Substitutions in a minibinder against hybrid signal transduction histidine kinase M

The site on hybrid signal transduction histidine kinase M from Artemisia annua posed a problem of mixed chemistry. Its helices presented leucine, methionine and aromatic side chains, bordered by aspartates, a lysine and loops rich in serine and threonine. A binder had to cover nonpolar surface while accommodating polar groups that are costly to strip of water. All structures and binding outcomes described here were computed, and none was tested by experiment.

Target sequence, possibly a single domain of the protein: MTGNNSPPNLPKQPIDKAYSIVSIKACIPSSLDLEKLNYNSWSNLFNRFCKTYDVHHHLQEPVSTSTAPPDPFFDTTDSLVVMWMYSTISLKLVDMVIDDSTTTHEVWKKLQNLFHDNKVARVIQLDNDIRNMAIGTLSVDDYFQEIKSKDDCLANLGSVVSDSSLITYAINGLRAKFPEIARIIRHQETLPTFDQVRSMVLFEESDMA

Starting minibinder, 65 residues: VAERAILLLRAFLAFLDNGDDDTVEDLREIFERLSRRFRDRNGDDVTDLFDRLRRRFEDRRRRRR

Backbone model:
């Protein structure tokens, strides 16, 4: 029997309601993670969770000239919402944002800023990676898949690489191993698509075997 | 400040009393991080709350079996 073992000192609080229906993991299936780049998904779900429990105002900037009566339970409820955030983000993020003096709004803002800064840094990193990619010891299949994977990541971050740029970067990385096909592709009257370039280089790899 | 730290740990204790098992287990790592930060800054009141929370984690693990 799951007892109602709420803390004895605060019946009928928003905290009591949250405890009776919280597995917050069930409501937010994937923890916020810089490597997953899932801020939009997580923030939408967390916002909905806060609205459901009538605590969305804790996420917003404090109102300095409110005419409403002070809420005597605001700080207690705020600490609960901070713990909700800590339980739904990765431990790496907890290490970056945990502080014994921080409010819900401050943690919320720190997470927003971390993901904005991470997005910018990730876009710069991926763009540099694609521009400097060389086939090296990769198969042609693996080389083109790696380029496409990085291109897909950039697109998901809102940074679209034109087909002509992507093809130019791909050709540049083939220069040491496939100089002849790279030259042929560059001199085409109409630039081939990325998939066509991949097919041409796969055929060349097979001829050299 | 000590008052804010105590509020955070009391919220955490309430989750131990009323949270489902998956939520409580996920909070263990957060608890250890909070206790490191709070113990150095906040004195005996935080230490007692930390010890009570640790005992609750151990008791809850035994009851799940």
């Amino acid at each position: 029997m799951t007892g109602n073992n709420s803390p004895p000192n605060l019946p009928k609080q928003p905290i009591d309601k949250a405890y009776s229906i919280v597995s917050i993991k069930a409501c937010i299936p994937s923890s916020l993670d810089l490597e997953k780049l899932n801020y939009n998904s997580w923030s939408n779900l967390f916002n909905r969770f806060c609205k459901t429990y009538d605590v969305h105002h804790h996420l917003q900037e404090p109102v300095s000239t409110s005419t409403a009566p002070p809420d005597p339970f605001f700080d207690t409820t705020d600490s609960l919402v901070v713990m909700w955030m800590y339980s739904t983000i990765s431990l790496k993020l907890v290490d970056m944002v945990i502080d014994d003096s921080t409010t819900t709004h401050e943690v919320w803002k720190k997470l927003q800023n971390l993901f904005h800064d991470n997005k910018v840094a990730r876009v710069i990193q991926l763009d540099n990676d694609i521009r400097n990619m060389a086939i090296g010891t990769l198969s042609v299949d693996d080389y083109f898949q790696e380029i496409k994977s990085k291109d897909d990541c950039l697109a998901n971050l809102g940074s679209v690489v034109s087909d002509s740029s992507l093809i130019t970067y791909a050709i540049n990385g083939l220069r040491a191993k496939f100089p002849e096909i790279a030259r042929i592709i560059r001199h085409q009257e109409t630039l081939p698509t990325f998939d066509q370039v991949r097919s041409m280089v796969l055929f060349e790899e097979s001829d050299m075997a | 400040v000590a008052e804010r730290a105590i509020l955070l740990l009391r919220a955490f204790l309430a989750f131990l009393d009323n949270g489902d098992d998956d939520t409580v287990e996920d909070l263990r790592e957060i608890f250890e991080r909070l206790s490191r930060r709070f113990r150095d800054r906040n004195g005996d009141d935080v230490t007692d709350l930390f010890d009570r929370l640790r005992r609750r984690f151990e008791d809850r693990r035994r009851r799940r079996r």

The binder met the target mainly through its first two helices. Each design was made from, and compared with, the incumbent, meaning the best design up to that point. All substitutions refer to the binder.

1. Predicted binding after L7I was much weaker. Leu7, in the first helix, had rested against target Asp75, whereas the isoleucine variant could not be placed reliably on the target. Isoleucine has the same volume as leucine but branches at the β-carbon, which may have crowded the interface or strained the helix. The starting design remained the incumbent.

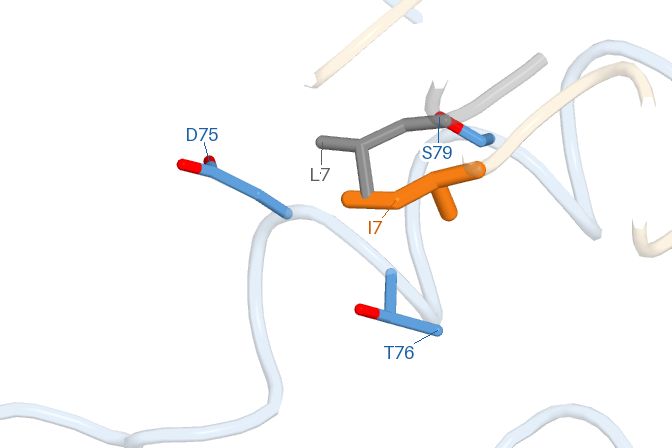
L7I is shown beside target Asp75, Thr76 and Ser79, with the old side chain gray, the new one orange and target residues blue. In every panel, a dashed line is a polar contact in that particular model; a bond that most other predictions lack is treated as absent in the text.

2. The F15Y+R37W variant was predicted to bind far less avidly than the incumbent. Phe15, in the first helix, had lain against target Leu80, Met83 and Trp84, while Arg37, in the second, had contacted target Ile98 and hydrogen-bonded to its backbone. The variant yielded no dependable complex and was discarded. A hydroxyl in a nonpolar patch or a bulky indole beside Ile98 could each have been responsible.

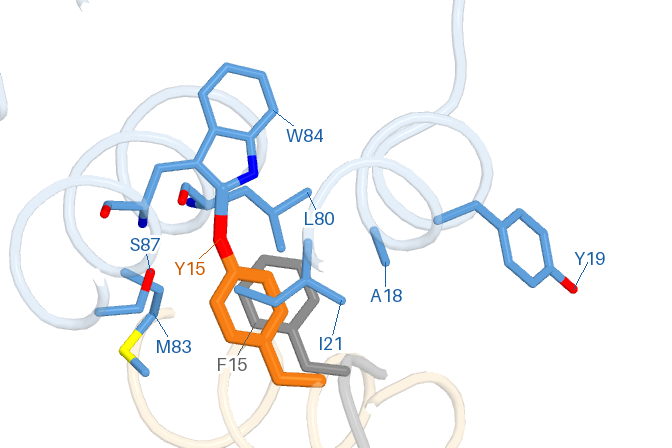
F15Y is shown with target Tyr19, Ile21, Leu80, Met83 and Trp84.

3. According to the structural model, L8H increased binding. Leu8, in the first helix, had contacted target Ser79, Val82 and Asp100. His8 lay against Ser79, Met83 and the loop from Asp100 to Thr102, and hydrogen-bonded to the backbone of Asp100 and Thr102. The imidazole probably suited this polar border because it could both fill space and pair with polar groups. Binder Leu27 also gained contact with target Met83, although the salt bridge from binder Arg4 to target Asp78 was lost. This design became the incumbent.

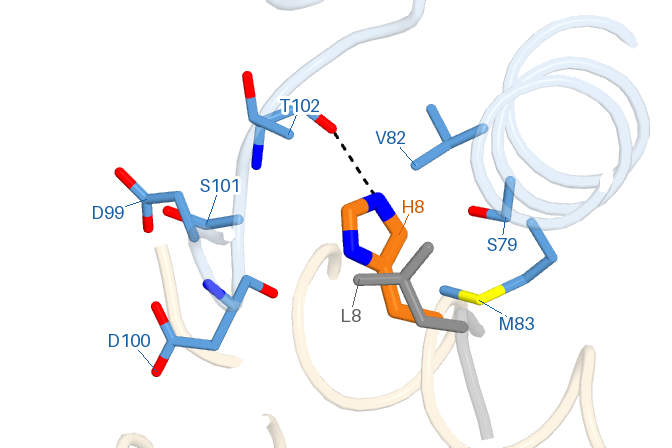
L8H is shown with target Ser79, Val82, Met83, Asp100 and Thr102.

4. The computed outcome of R37I+F38Y was a gain in binding. Both positions lay in the second helix. Arg37 had contacted target Ile98, and Ile37 touched both Ile98 and Asp100. Tyr38 kept the contact that Phe38 had made with target Asp100 and added a hydrogen bond to its backbone. Compact nonpolar packing and the new hydroxyl were both plausible contributors, but their effects were not separated. Both substitutions were carried forward alongside L8H.

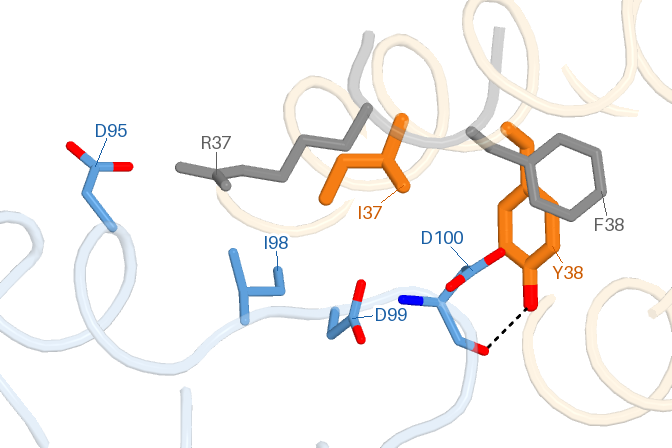
R37I+F38Y is shown with target Asp95, Ile98, Asp99 and Asp100.

5. The F15V+R33K+L34E variant was expected to bind much less strongly. In the incumbent, Phe15 covered the nonpolar patch, Arg33 formed a salt bridge with target Asp95, and Leu34 contacted target Met83 and Ile98. No credible pose emerged for the variant, which was rejected. Valine offered less surface, lysine had less reach, and glutamate put a charge between nonpolar side chains, so any of them might have contributed.

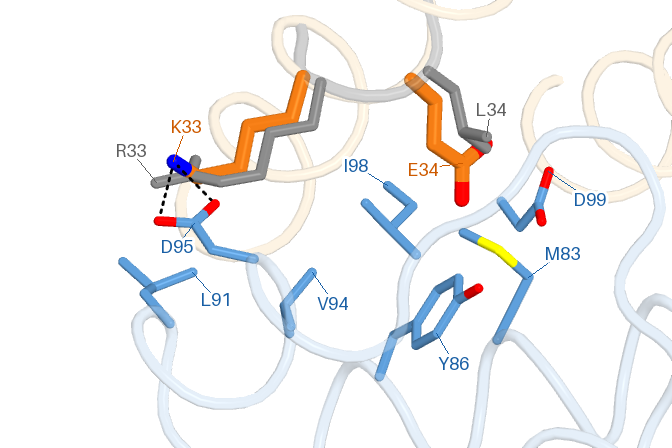
R33K+L34E is shown with target Met83, Tyr86, Val94, Asp95 and Ile98.

6. R4L+L7V+I37E was modelled as a much worse binder. Arg4 had contacted target Ser101, Leu7 had contacted Asp75 and Thr76, and Ile37 had contacted Ile98 and Asp100. The variant's placement was uncertain, and it was set aside. Valine repeated the β-branching of design 1, while the other substitutions removed a positive charge and added a negative one near an acidic surface. Their individual costs were unknown.

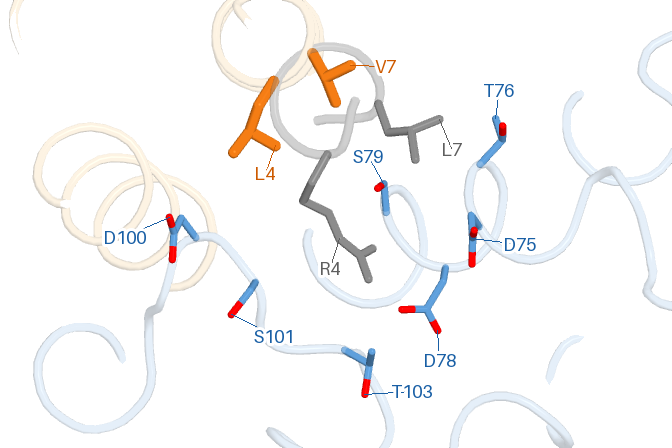
R4L+L7V, laid onto the earlier design's pose, is shown with target Asp75, Thr76, Asp78 and Ser101.

7. Computed binding after F15L+T23E+L27V was far weaker. Leu15 kept contact with target Met83 but lost Leu80 and Trp84. In the second helix, Val27 only grazed target Ser87, whereas Leu27 had packed against Met83 and Ser87. Thr23 had skimmed the target, and Glu23 hydrogen-bonded to target Ser23 and contacted Lys25. The smaller side chains seemed to leave the nonpolar patch underfilled, but glutamate could not be cleared of blame. None was retained.

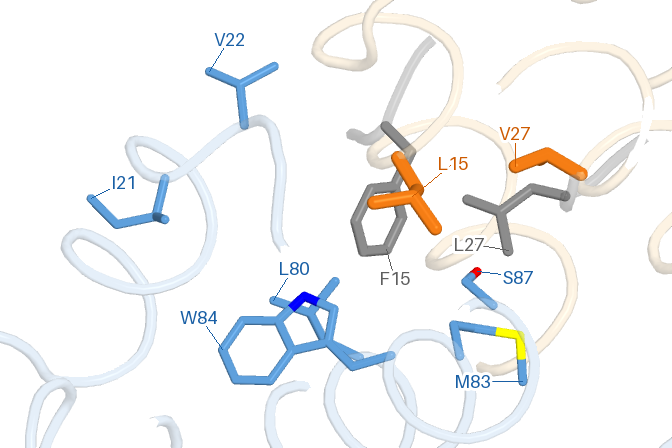
F15L+L27V is shown with target Leu80, Met83, Trp84 and Ser87.

8. The L7K+A11Q variant was predicted to bind far less avidly than the incumbent. Ala11, one helical turn from Leu7, had sat against target Ser79 and Leu80. Although lysine might have complemented target Asp75, the variant had no well-defined binding mode. Glutamine may have been too large where a methyl group allowed close approach, but it was not tested alone. The incumbent stood.

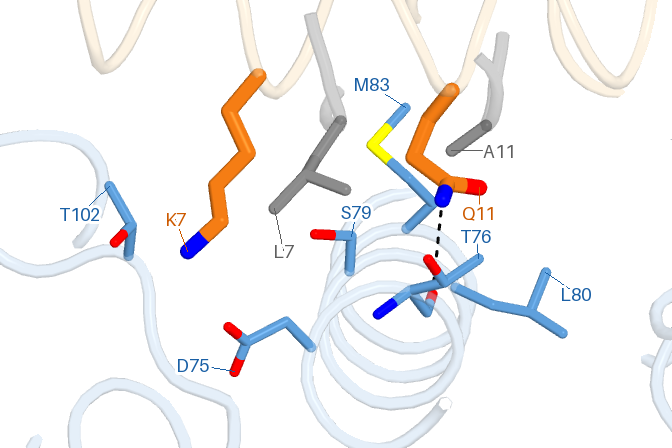
L7K+A11Q is shown with target Asp75, Thr76, Ser79 and Leu80.

9. In the structural model, T23E alone sharply decreased binding. Thr23 had made only glancing contact with target Ile24, Lys25 and Ser87. Glu23 packed against target Ser23 and Lys25 and hydrogen-bonded to Ser23, but binder Asp20 lost its own bond to that serine. Binder His8 also lost a hydrogen bond that it made to target Ser79 in the incumbent, and Leu27 left target Met83. The longer side chain apparently gained local contacts by unsettling the wider interface, and it could have accounted for the loss in design 7. It was rejected.

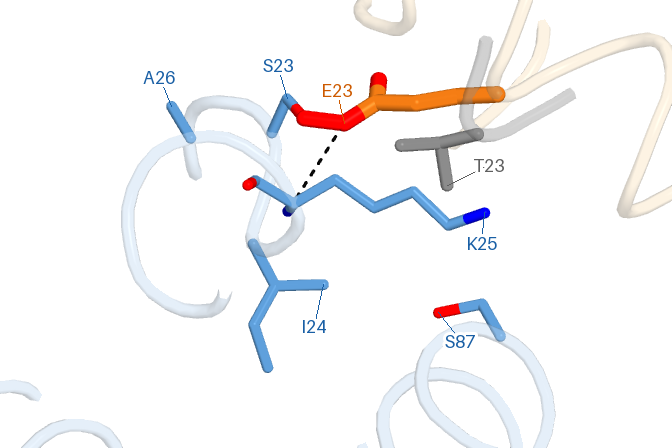
T23E is shown with target Ser23, Ile24, Lys25 and Ser87.

10. The predicted outcome of F12Y+R41H was a large loss of binding. Tyr12, in the first helix, contacted target Met83 as Phe12 had. Arg41, in the second, had formed salt bridges with target Asp99 and Asp100, whereas His41 made only a hydrogen bond to Asp100. Binder Tyr38 also lost its backbone partner there. A shorter, largely uncharged histidine was probably a poor match for the aspartates, although a cost from tyrosine was not excluded. Neither was kept.

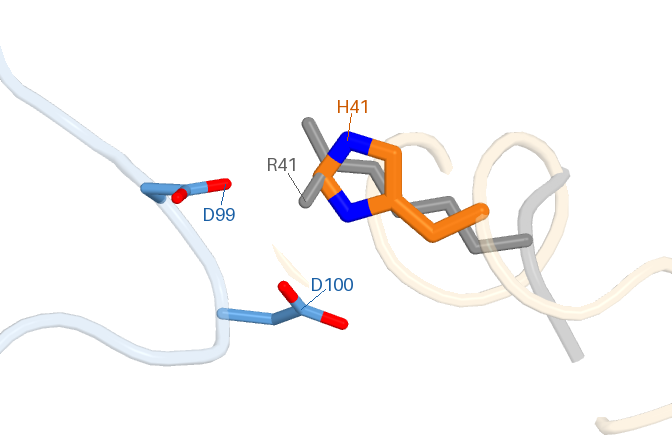
R41H is shown with target Asp99 and Asp100.

11. The T23K+I37K variant was expected to bind much less strongly. Lys23 lay against target Lys25, bringing like charges together, and binder Asp26 lost its salt bridge to that residue. Lys37 kept contact with target Ile98 but not Asp100. Binder Phe15 and Leu27 also lost contact with target Leu80 and Met83, respectively. As in design 9, a long side chain at position 23 may have disturbed the fit, though its share was unresolved. The pair was discarded.

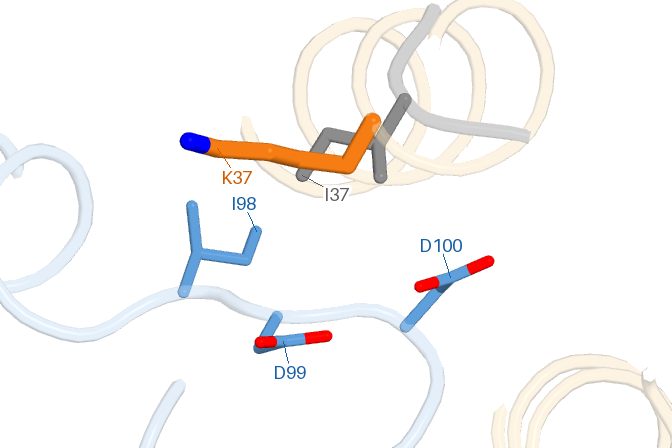
I37K is shown with target Ile98, Asp99 and Asp100.

12. D26Q was modelled as a worse binder. Asp26, in the second helix, had formed a salt bridge with target Lys25 and touched Ser87. Gln26 kept the Ser87 contact, reached target Leu91 and hydrogen-bonded to the backbone of Tyr86 and Ile89. These additions apparently did not repay the missing charge pair, and contacts of binder His8, Ala11 and Leu27 with target Ser79 or Met83 were lost as well. Aspartate was retained.

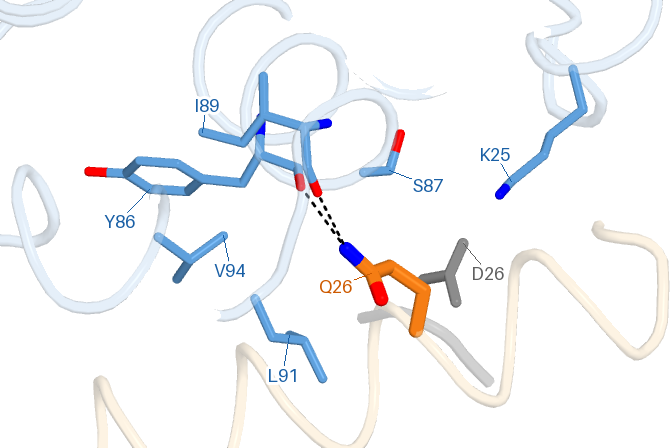
D26Q is shown with target Lys25, Tyr86, Ser87, Ile89 and Leu91.

13. Predicted binding after L7N was about the same. Asn7 gave up the leucine's contact with target Asp75, but still packed against Thr76 and hydrogen-bonded to it. Position 7 therefore did not appear to need a hydrophobic residue. Asparagine, like leucine, branches at the γ-carbon, which suggested that shape mattered more than polarity. The incumbent was unchanged.

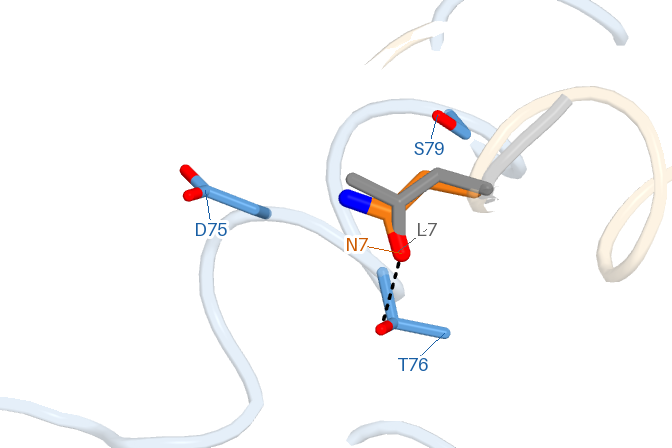
L7N is shown with target Asp75, Thr76 and Ser79.

14. The A11R+T23S variant was predicted to bind far less avidly than the incumbent. Ala11 had fitted closely against target Ser79 and Leu80, while Thr23 had touched the target only lightly. No trustworthy complex was obtained, and the pair was dropped. Together with design 8, this suggested little room at position 11, although neither design changed that position alone.

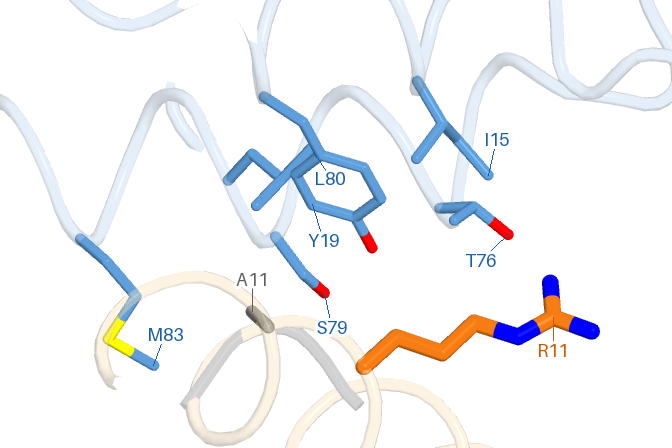
A11R, laid onto the earlier design's pose, is shown with target Tyr19, Thr76, Ser79, Leu80 and Met83.

15. According to the structural model, F12L+F15N greatly decreased binding. Leu12 preserved the contact with target Met83. Asn15 left Leu80, Met83 and Trp84, instead touching target Ile21 and hydrogen-bonding to its backbone, while binder Leu27 also lost Met83. A small amide was probably no replacement for a phenyl ring on this patch, though the effect of Leu12 was not isolated. Both phenylalanines were kept.

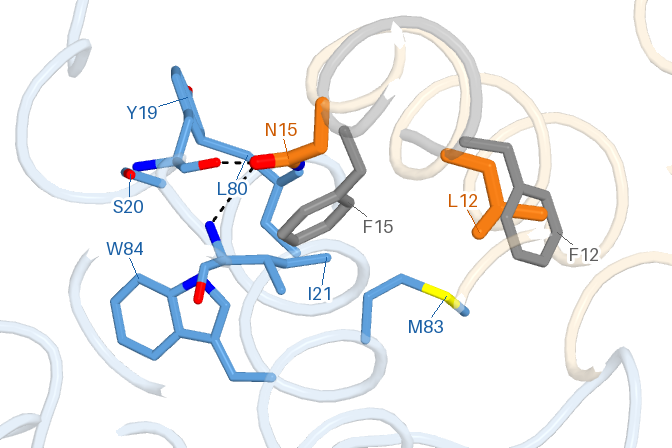
F12L+F15N is shown with target Ile21, Leu80, Met83 and Trp84.

16. The computed outcome of A5M+L7N+A14H, all in the first helix, was a gain in binding. Ala14 had only touched target Tyr19, whereas His14 packed against Tyr19 and Leu80 and hydrogen-bonded to the Tyr19 backbone. Asn7 contacted target Thr76, this time without a hydrogen bond, and neither Ala5 nor Met5 made lasting contact. Because L7N alone had been neutral, His14 was the likeliest source of the gain, but an indirect effect of Met5 remained possible. All were carried forward.

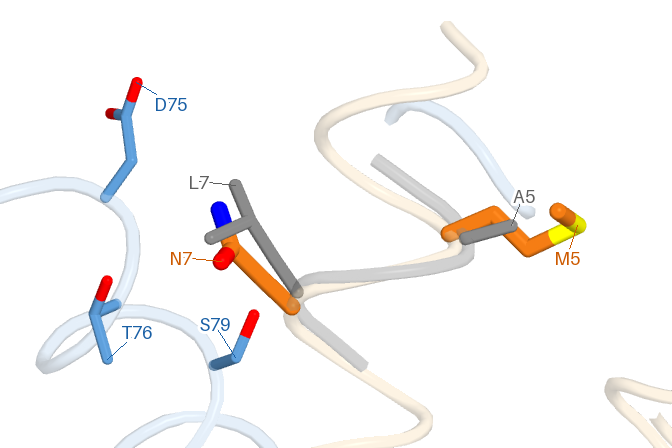
A5M+L7N is shown with target Asp75, Thr76 and Ser79.

Design 16 was the best overall and differed from the start by A5M+L7N+L8H+A14H+R37I+F38Y. It was predicted to bind far better than the starting design, and its interface was modelled with confidence.

Final sequence: VAERMINHLRAFLHFLDNGDDDTVEDLREIFERLSRIYRDRNGDDVTDLFDRLRRRFEDRRRRRR

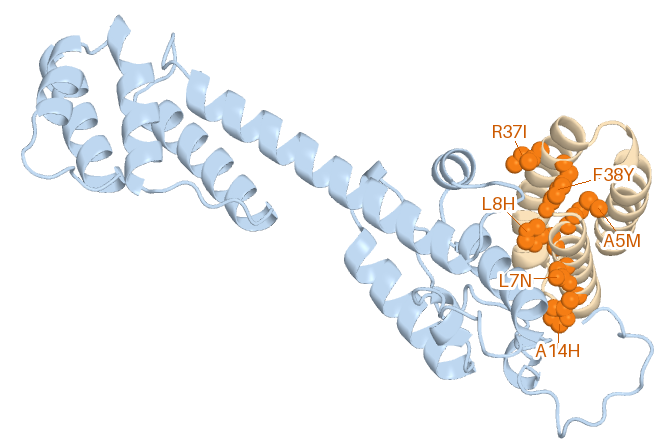
The final complex is shown with the target pale blue, the binder pale orange and side chains that differ from the start as orange spheres.

For this target, the predictions favored a well-covered nonpolar center. Binder Phe15 spanned target Leu80, Met83 and Trp84, with Phe12, Leu27 and Leu34 gathered around Met83 and a small Ala11 allowing close approach. At the borders, they favored rings able to pack and hydrogen-bond together: His8 at target Ser79, His14 at Tyr19 and Tyr38 at Asp100, with a nonpolar Ile37 against Ile98. The preferred designs also kept complementary charges, pairing binder Asp26 with target Lys25, Arg33 with Asp95, and Arg41 with Asp99 and Asp100.

Single substitutions argued against isoleucine at binder position 7, where leucine or asparagine served, against glutamate at 23, and against glutamine at 26. Combined substitutions argued more tentatively against enlarging Ala11, replacing Phe15, shrinking Leu27, giving up Arg41, or placing glutamate at 34 or 37. New hydrogen bonds did not improve predicted binding when they came at the expense of central packing or an existing salt bridge.